An arginine on a helix of the target, a bacterial hypoxanthine phosphoribosyltransferase, marks this binding site, which continues across neighbouring strands and loops. The binder is an 80-residue minibinder. All structures and binding outcomes here are computed, not measured.

Target sequence: MPDSLKILFTHADIEQVIQRLARSIRQDFGQEEIVFVCVLKGSFIFTADLVRAVANPSVVDFIRISSYRNGMTHGNVAITKDLETDIQGKNVVIVEDIIDSGITLTSLRNMLLTRKPKALKICALIDKRARREVQIEGDYVGFSIDKGFVVGYGIDYAEKYRNLRDIFVVEEGE

Starting binder: MSDLTSEEFRAFAKRKLGEQATEKKLKKYVDQYEDYVMLMNRYANLSEEEKKKSVPPLPGFVKEMLKAFLEGEEEERKSQ

The two are predicted to dock like this:
């Protein structure tokens, strides 16, 4: 076990925030079908809980993006696993675990907008707004923190800790 | 805990945002403030043993809004 994991948000805290986010999403979309786009890998647990809390007719799909160039794209985003769902004319909610700089999320949003969804919204569990490097806002935002290296609830450090039920801050040992 | 009600926080946030204050943005900020209050109350009610395994809430953006509010309250008090 790491010597420096301290609980930041309990499982119960997360559940309360998810219910609030779900209400906001339902207020915007009514009973319409929603395509939830899970940004892999960190948001997979959040997406699972959010979709069930919203409870609208739902399609769940997954996308994986990279922030580096491989010589074939113009942006700072490369898609390594793309959607299987045709989102044209659909209500789409991008589901992120954390928005910090916002660079890759902005590129993803702009890319998905070219596919002409009916609506495209962003839901993020954690907002690190002080870390922002571009102008982008989540439409449905959970917890607000300005710093702290967090793990748990799908969020990893070197592929570890995703399975923890709570969100922890990693404190560097002395 | 914080004595600032959600309505008081909303009024302050509206004033600070000025022309940028939309109903959606204000709701988002109030939601974040209410989450922070909830987290503060939970943390304050932890036993000493539980606190050793936890950190106090990280207020993030709410921290800056609260700081600006308290500074405004202090200036208003001194001007009386």
């Amino acid at each position: 076990m790491p010597d420096s994991l301290k609980i930041l948000f309990t499982h119960a805290d997360i559940e309360q925030v998810i219910q609030r986010l779900a209400r906001s999403i339902r207020q915007d979309f009514g009973q319409e079908e929603i395509v939830f786009v899970c940004v892999l890998k960190g948001s997979f647990i959040f997406t699972a809980d959010l979709v069930r809390a919203v409870a609208n007719p739902s399609v769940v799909d997954f996308i994986r993006i990279s922030s580096y160039r491989n010589g074939m794209t113009h942006g700072n985003v490369a898609i390594t696993k793309d959607l299987e769902t045709d989102i044209q004319g659909k209500n789409v909610v991008i589901v992120e675990d954390i928005i910090d700089s916002g660079i890759t999320l902005t590129s993803l949003r702009n890319m998905l907008l070219t596919r002409k969804p009916k609506a495209l919204k962003i839901c993020a569990l954690i907002d690190k707004r002080a870390r922002r490097e571009v102008q982008i806002e989540g439409d449905y935002v959970g917890f607000s923190i300005d710093k702290g290296f967090v793990v748990g609830y799908g969020i990893d450090y070197a592929e570890k800790y995703r399975n923890l039920r709570d969100i922890f801050v990693v404190e560097e040992g002395e | 805990m914080s004595d600032l009600t959600s309505e008081e926080f909303r009024a302050f946030a509206k004033r600070k945002l000025g022309e940028q204050a939309t109903e959606k943005k204000l709701k988002k900020y109030v939601d974040q403030y209410e989450d922070y209050v909830m987290l503060m109350n939970r943390y304050a009610n932890l036993s000493e043993e539980e606190k050793k395994k936890s950190v106090p809430p990280l207020p993030g953006f709410v921290k800056e809004m609260l700081k600006a509010f308290l500074e405004g309250e202090e200036e208003e008090r001194k001007s009386q």

The binder's second helix lies against that arginine, R20, while a later loop runs along the target's strands. Each candidate makes one mutation in the current lead, initially the starting binder.

## Candidate 1: V62→P

Q: The binder's loop residue V62 has no lasting target contact. Does V62→P favour complex formation?

A: It is predicted to disfavour it. Proline makes no lasting contact either, and the binder's Q32 leaves the target's S144. A stiffer loop may shift the fit.

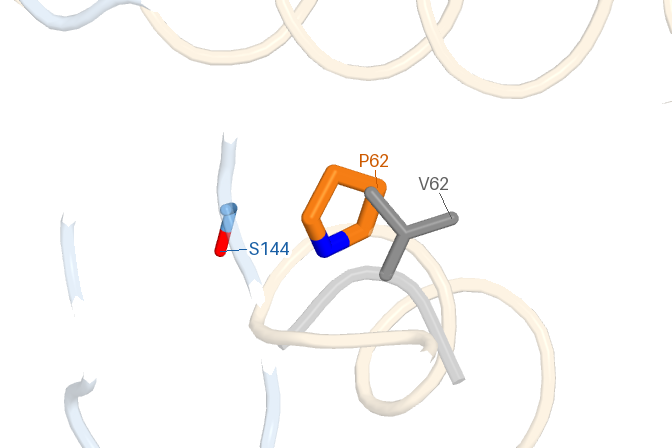
V62→P and the target's S144, with the old side chain gray, the new one orange and target residues blue. Dashes in these pictures mark polar contacts in a single prediction; some don't hold up in repeat predictions, and the text doesn't count them.

## Candidate 2: R42→E

Q: On the binder's second helix, R42 hydrogen-bonds to the target's L8 backbone, rests against T10 and forms a salt bridge with D13. How does R42→E compare with the current lead?

A: Its predicted affinity falls far short. The variant cannot be placed reliably, plausibly because glutamate brings negative charge up to D13.

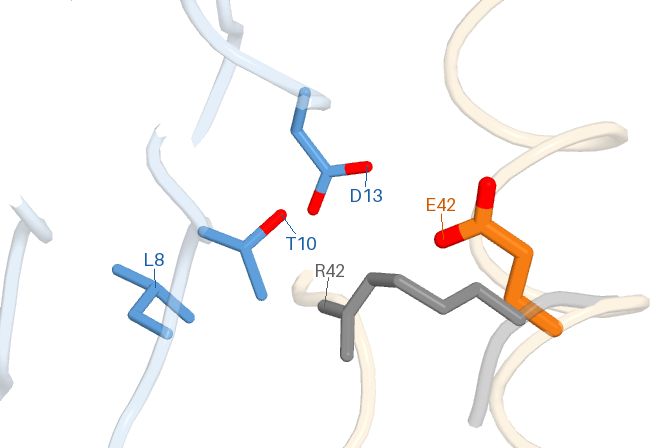
R42→E with the target's L8, T10 and D13.

## Candidate 3: K28→S

Q: K28, on the same helix, hydrogen-bonds to the target's G138 backbone and leans on V141. Any binding benefit from K28→S?

A: No predicted benefit, no harm. Serine only grazes V141, but the binder's Q32 moves against that valine, perhaps compensating. The lead keeps lysine.

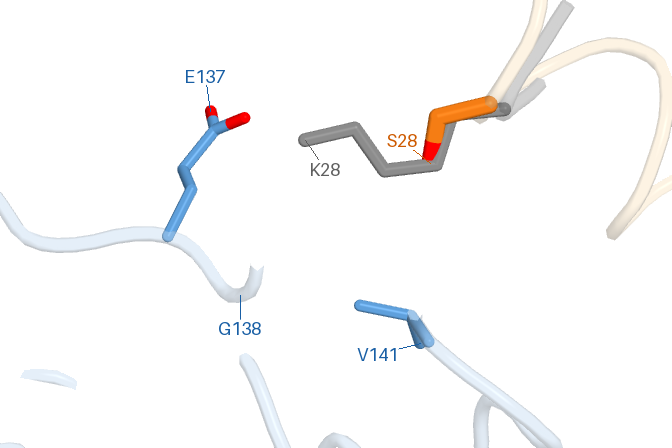
K28→S with the target's E137, G138 and V141.

## Candidate 4: D31→V

Q: The binder's helical D31 lies against the target's R20 in a salt bridge. What is the expected effect of D31→V?

A: It is expected to diminish binding. Valine still touches R20 but cannot pair with its charge, the likely cost. The binder's L58 also loses the target's L8 and I145.

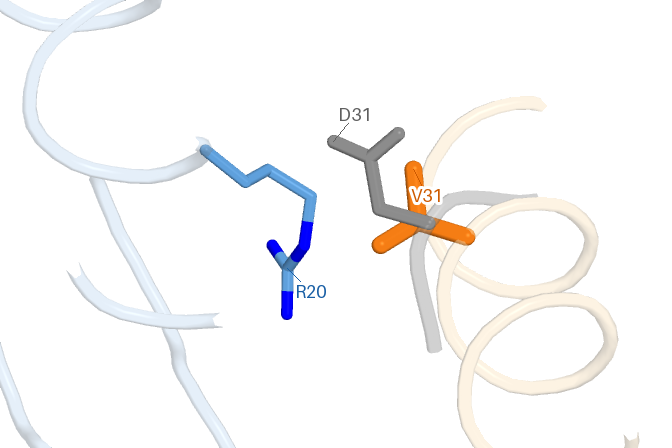
D31→V with the target's R20.

## Candidate 5: F61→Y

Q: In the binder's loop, F61 rests on the target's R129, and its backbone hydrogen-bonds to S144. With F61→Y, should we expect improvement?

A: No, expect no meaningful change. Tyrosine keeps these contacts, and its hydroxyl finds no steady partner.

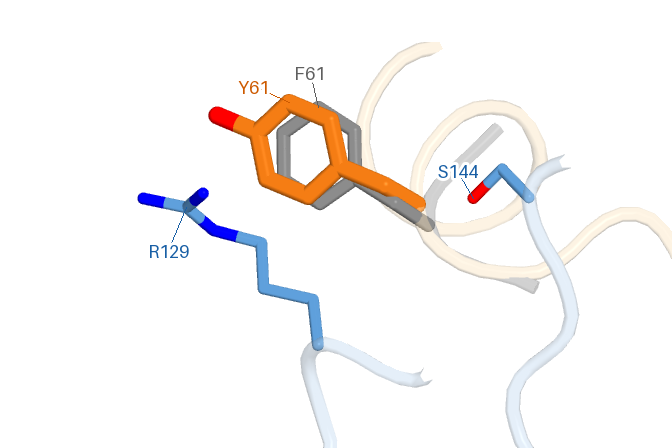
F61→Y with the target's R129 and S144.

## Candidate 6: K24→Y

Q: The binder's K24, on the second helix, forms a salt bridge with the target's D28 and sits near the like-charged K121. Does K24→Y impair binding?

A: Yes, predicted binding is impaired. Tyrosine lies against the target's D139 and hydrogen-bonds to it and the G138 backbone. These gains apparently fail to repay the lost salt bridge.

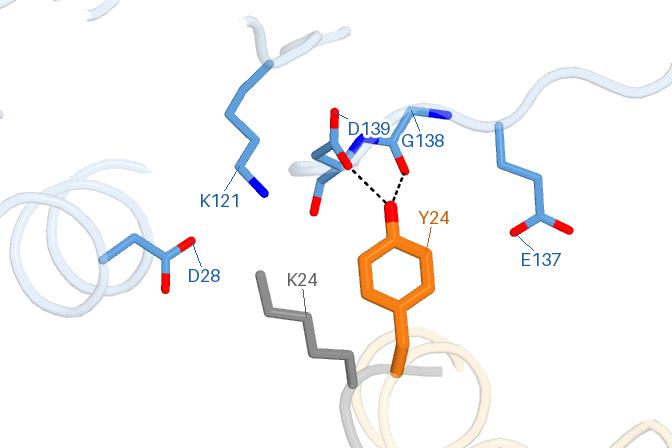
K24→Y with the target's D28, K121, E137, G138 and D139.

## Candidate 7: F61→T

Q: The binder still has F61 against the target's R129 and S144. Is complex formation favoured or disfavoured by F61→T?

A: Neither, as modelled. Threonine holds no steady target contact, which suggests the ring contributes little here.

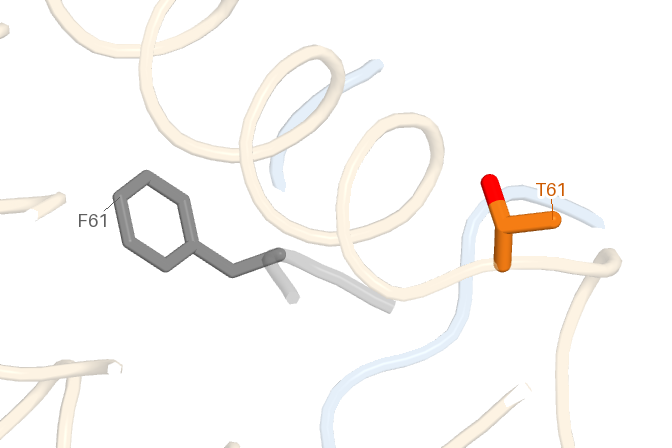
F61→T, with the old binder laid onto the new pose and no target residue close enough to draw.

## Candidate 8: D35→N

Q: One helical turn beyond D31, the binder's D35 also forms a salt bridge with the target's R20. How does D35→N compare in affinity?

A: It is predicted to outperform the current lead, and replaces it. Asparagine hydrogen-bonds to R20 and the target's G142 backbone, while the binder's Q32 gains bonds to the G142 and S144 backbones. Unlike a carboxylate, the amide can donate a hydrogen bond, which may settle the helix against this stretch.

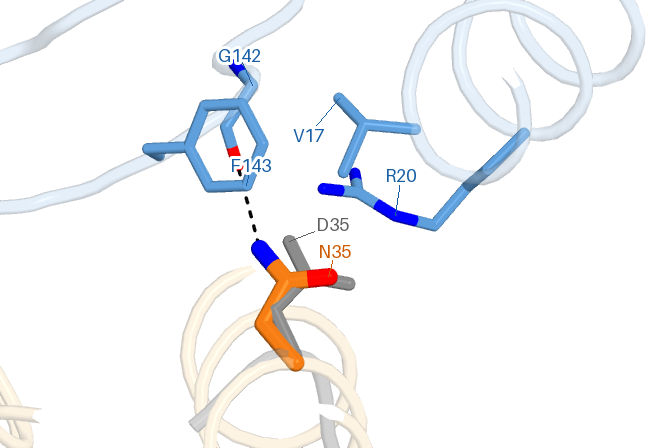
D35→N with the target's V17, R20, G142 and F143.

## Candidate 9: K28→S

Q: With N35 in place, the binder's K28 bonds to the target's G138 backbone and forms a salt bridge with E137. Any benefit from K28→S now?

A: None. It is a large predicted liability. Serine holds no target contact, and the binder's Q32 loses its bonds to the target backbone. Lysine probably supports the new arrangement, so a mutation tolerated in one background can be costly in another.

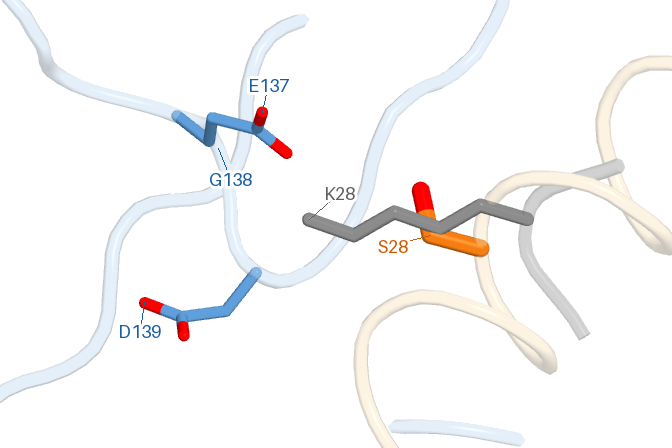
K28→S with the target's E137, G138 and D139.

## Candidate 10: M38→K

Q: The binder's M38 nestles against D13 and Q16, helix to helix. What effect on binding is expected from M38→K?

A: It is expected to diminish binding greatly, and no trustworthy pose emerges. Although the target's D13 is acidic, lysine may be hard to bury here, especially beside the binder's positive R42.

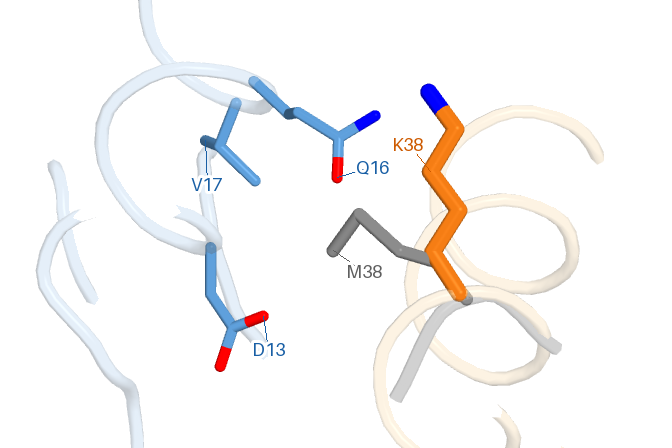
M38→K laid onto the earlier design's pose, with the target's D13, Q16 and V17.

## Candidate 11: Q32→R

Q: The binder's helical Q32 touches the target's S144 and hydrogen-bonds to the G142 and S144 backbones. Should Q32→R improve the binder?

A: No, expect a steep decline. The complex has no dependable pose. Arginine is longer, and its side chain cannot accept hydrogen bonds, so it probably cannot copy glutamine's fit.

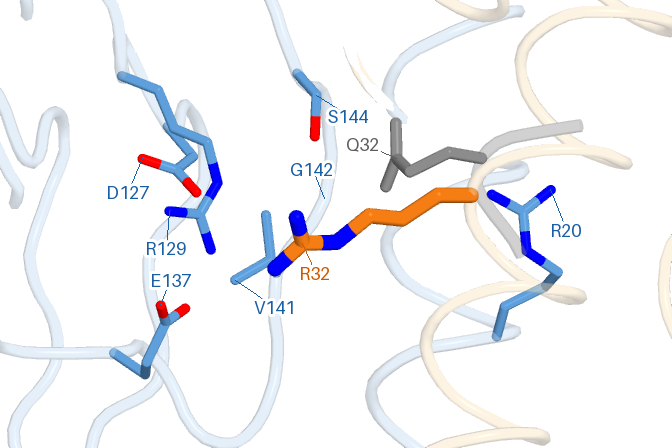
Q32→R with the target's R20, D127, R129, E137, V141, G142 and S144.

## Candidate 12: N35→S

Q: The binder's N35 links the target's R20 to the G142 backbone. Does N35→S impair binding?

A: Yes, severely in the prediction. Serine keeps the bond to R20 but loses G142, apparently being too short to reach both. The binder also loses Q32's bonds to the target backbone and D31's salt bridge.

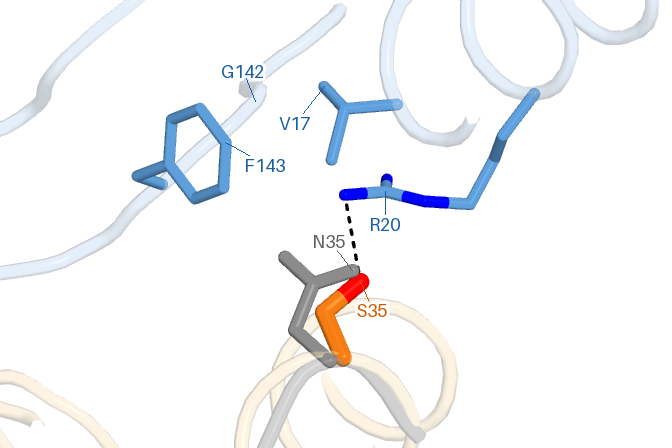
N35→S with the target's V17, R20, G142 and F143.

## Candidate 13: D31→Y

Q: In the current lead, D31 still pairs with the target's R20. Does D31→Y favour complex formation?

A: It is predicted to disfavour it. Tyrosine lies against the target's R20 and G142 and bonds to the V17 backbone, while the binder's E34 takes over the salt bridge. As with valine, the loss of the acid at position 31 seems to outweigh what replaces it.

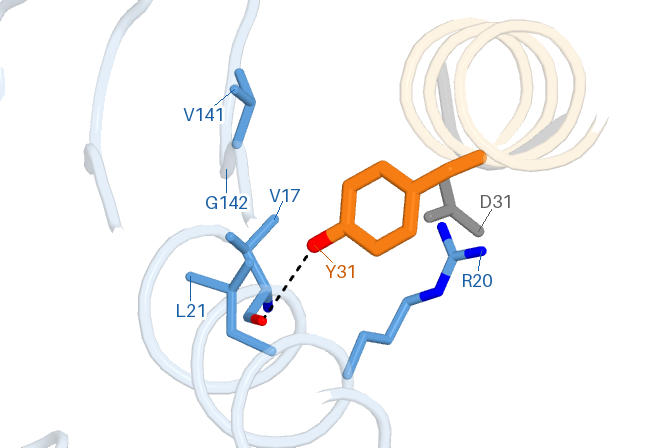
D31→Y with the target's V17, R20, L21, V141 and G142.

## Candidate 14: K53→R

Q: K53, on the binder's third helix, hydrogen-bonds backbone to backbone with the target's I7. How does K53→R compare with the current lead?

A: It matches closely in predicted affinity. The bond persists, as suits a contact that needs no particular side chain. Lysine stays.

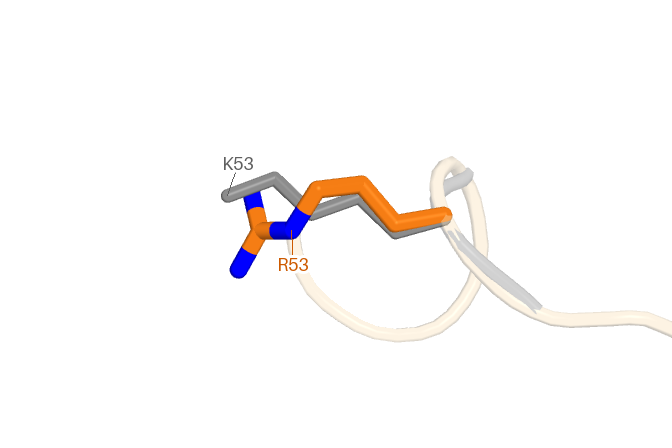
K53→R, with no target residue close enough to draw.

## Candidate 15: G60→Y

Q: The binder's loop residue G60 only brushes the target's S144, I145 and D146. Any binding benefit from G60→Y?

A: Yes, a large predicted benefit, making this the current lead. Tyrosine settles against the target's L8, K147, G148 and V169, and its backbone bonds to that of D146. The ring probably covers a partly hydrophobic patch that glycine left open.

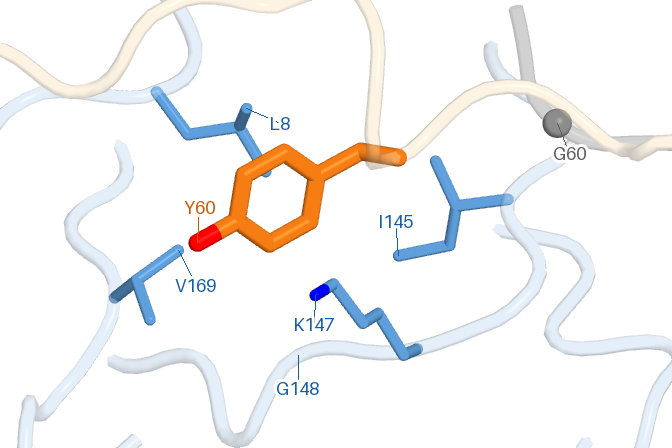
G60→Y, with the old binder laid onto the new pose, and the target's L8, I145, K147, G148 and V169.

## Candidate 16: S54→V

Q: The binder's loop residue S54 skims the target's K6 and I7. What is the expected effect of S54→V?

A: It is expected to diminish binding sharply. Valine touches those residues just as lightly, so local contacts do not explain the drop. Farther away, the binder's Q32 and N35 leave the target's F143, and K28 no longer lies against E137.

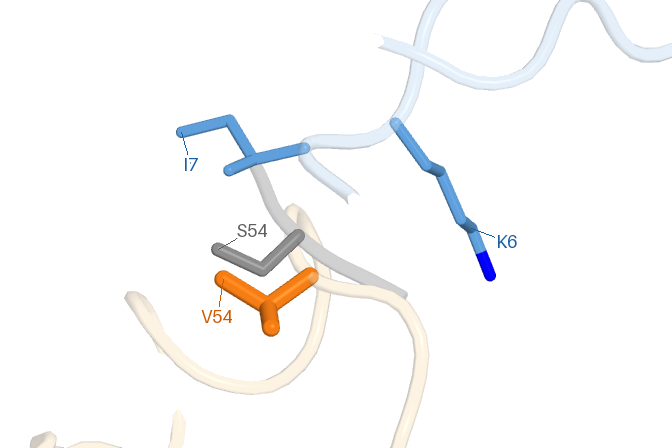
S54→V with the target's K6 and I7.

## What the target wants

The best design is candidate 15, which carries D35→N and G60→Y and is predicted to bind far better than the start, with a confidently modelled interface.

Final binder: MSDLTSEEFRAFAKRKLGEQATEKKLKKYVDQYENYVMLMNRYANLSEEEKKKSVPPLPYFVKEMLKAFLEGEEEERKSQ

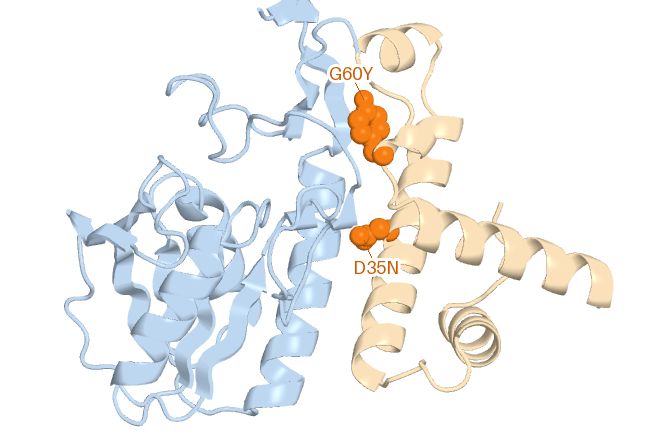
The final complex, with the target pale blue, the binder pale orange and side chains that differ from the start as orange spheres.

Along the binder's second helix, the predictions favour matched charges: K28 for the target's E137, D31 for R20, and R42 for D13. They favour amides at binder positions 32 and 35, where glutamine and asparagine bond to the target backbone at G142 and S144, and uncharged methionine at 38 against D13 and Q16.

Further along, the predictions favour tyrosine at binder position 60, over the target's L8 and V169. The backbones of binder residues 53 and 55 pair with the target's I7, and arginine serves as well as lysine at 53. Position 61 tolerated both substitutions, though before either retained mutation was present.

The predictions argue against reversing the charge at binder position 42, adding positive charge at 32 or 38, removing the acid at 31, and using serine at 35, or at 28 once N35 is present. Tyrosine at 24, valine at 54 and proline at 62 also fared worse, the last two showing that residues with little target contact can still matter.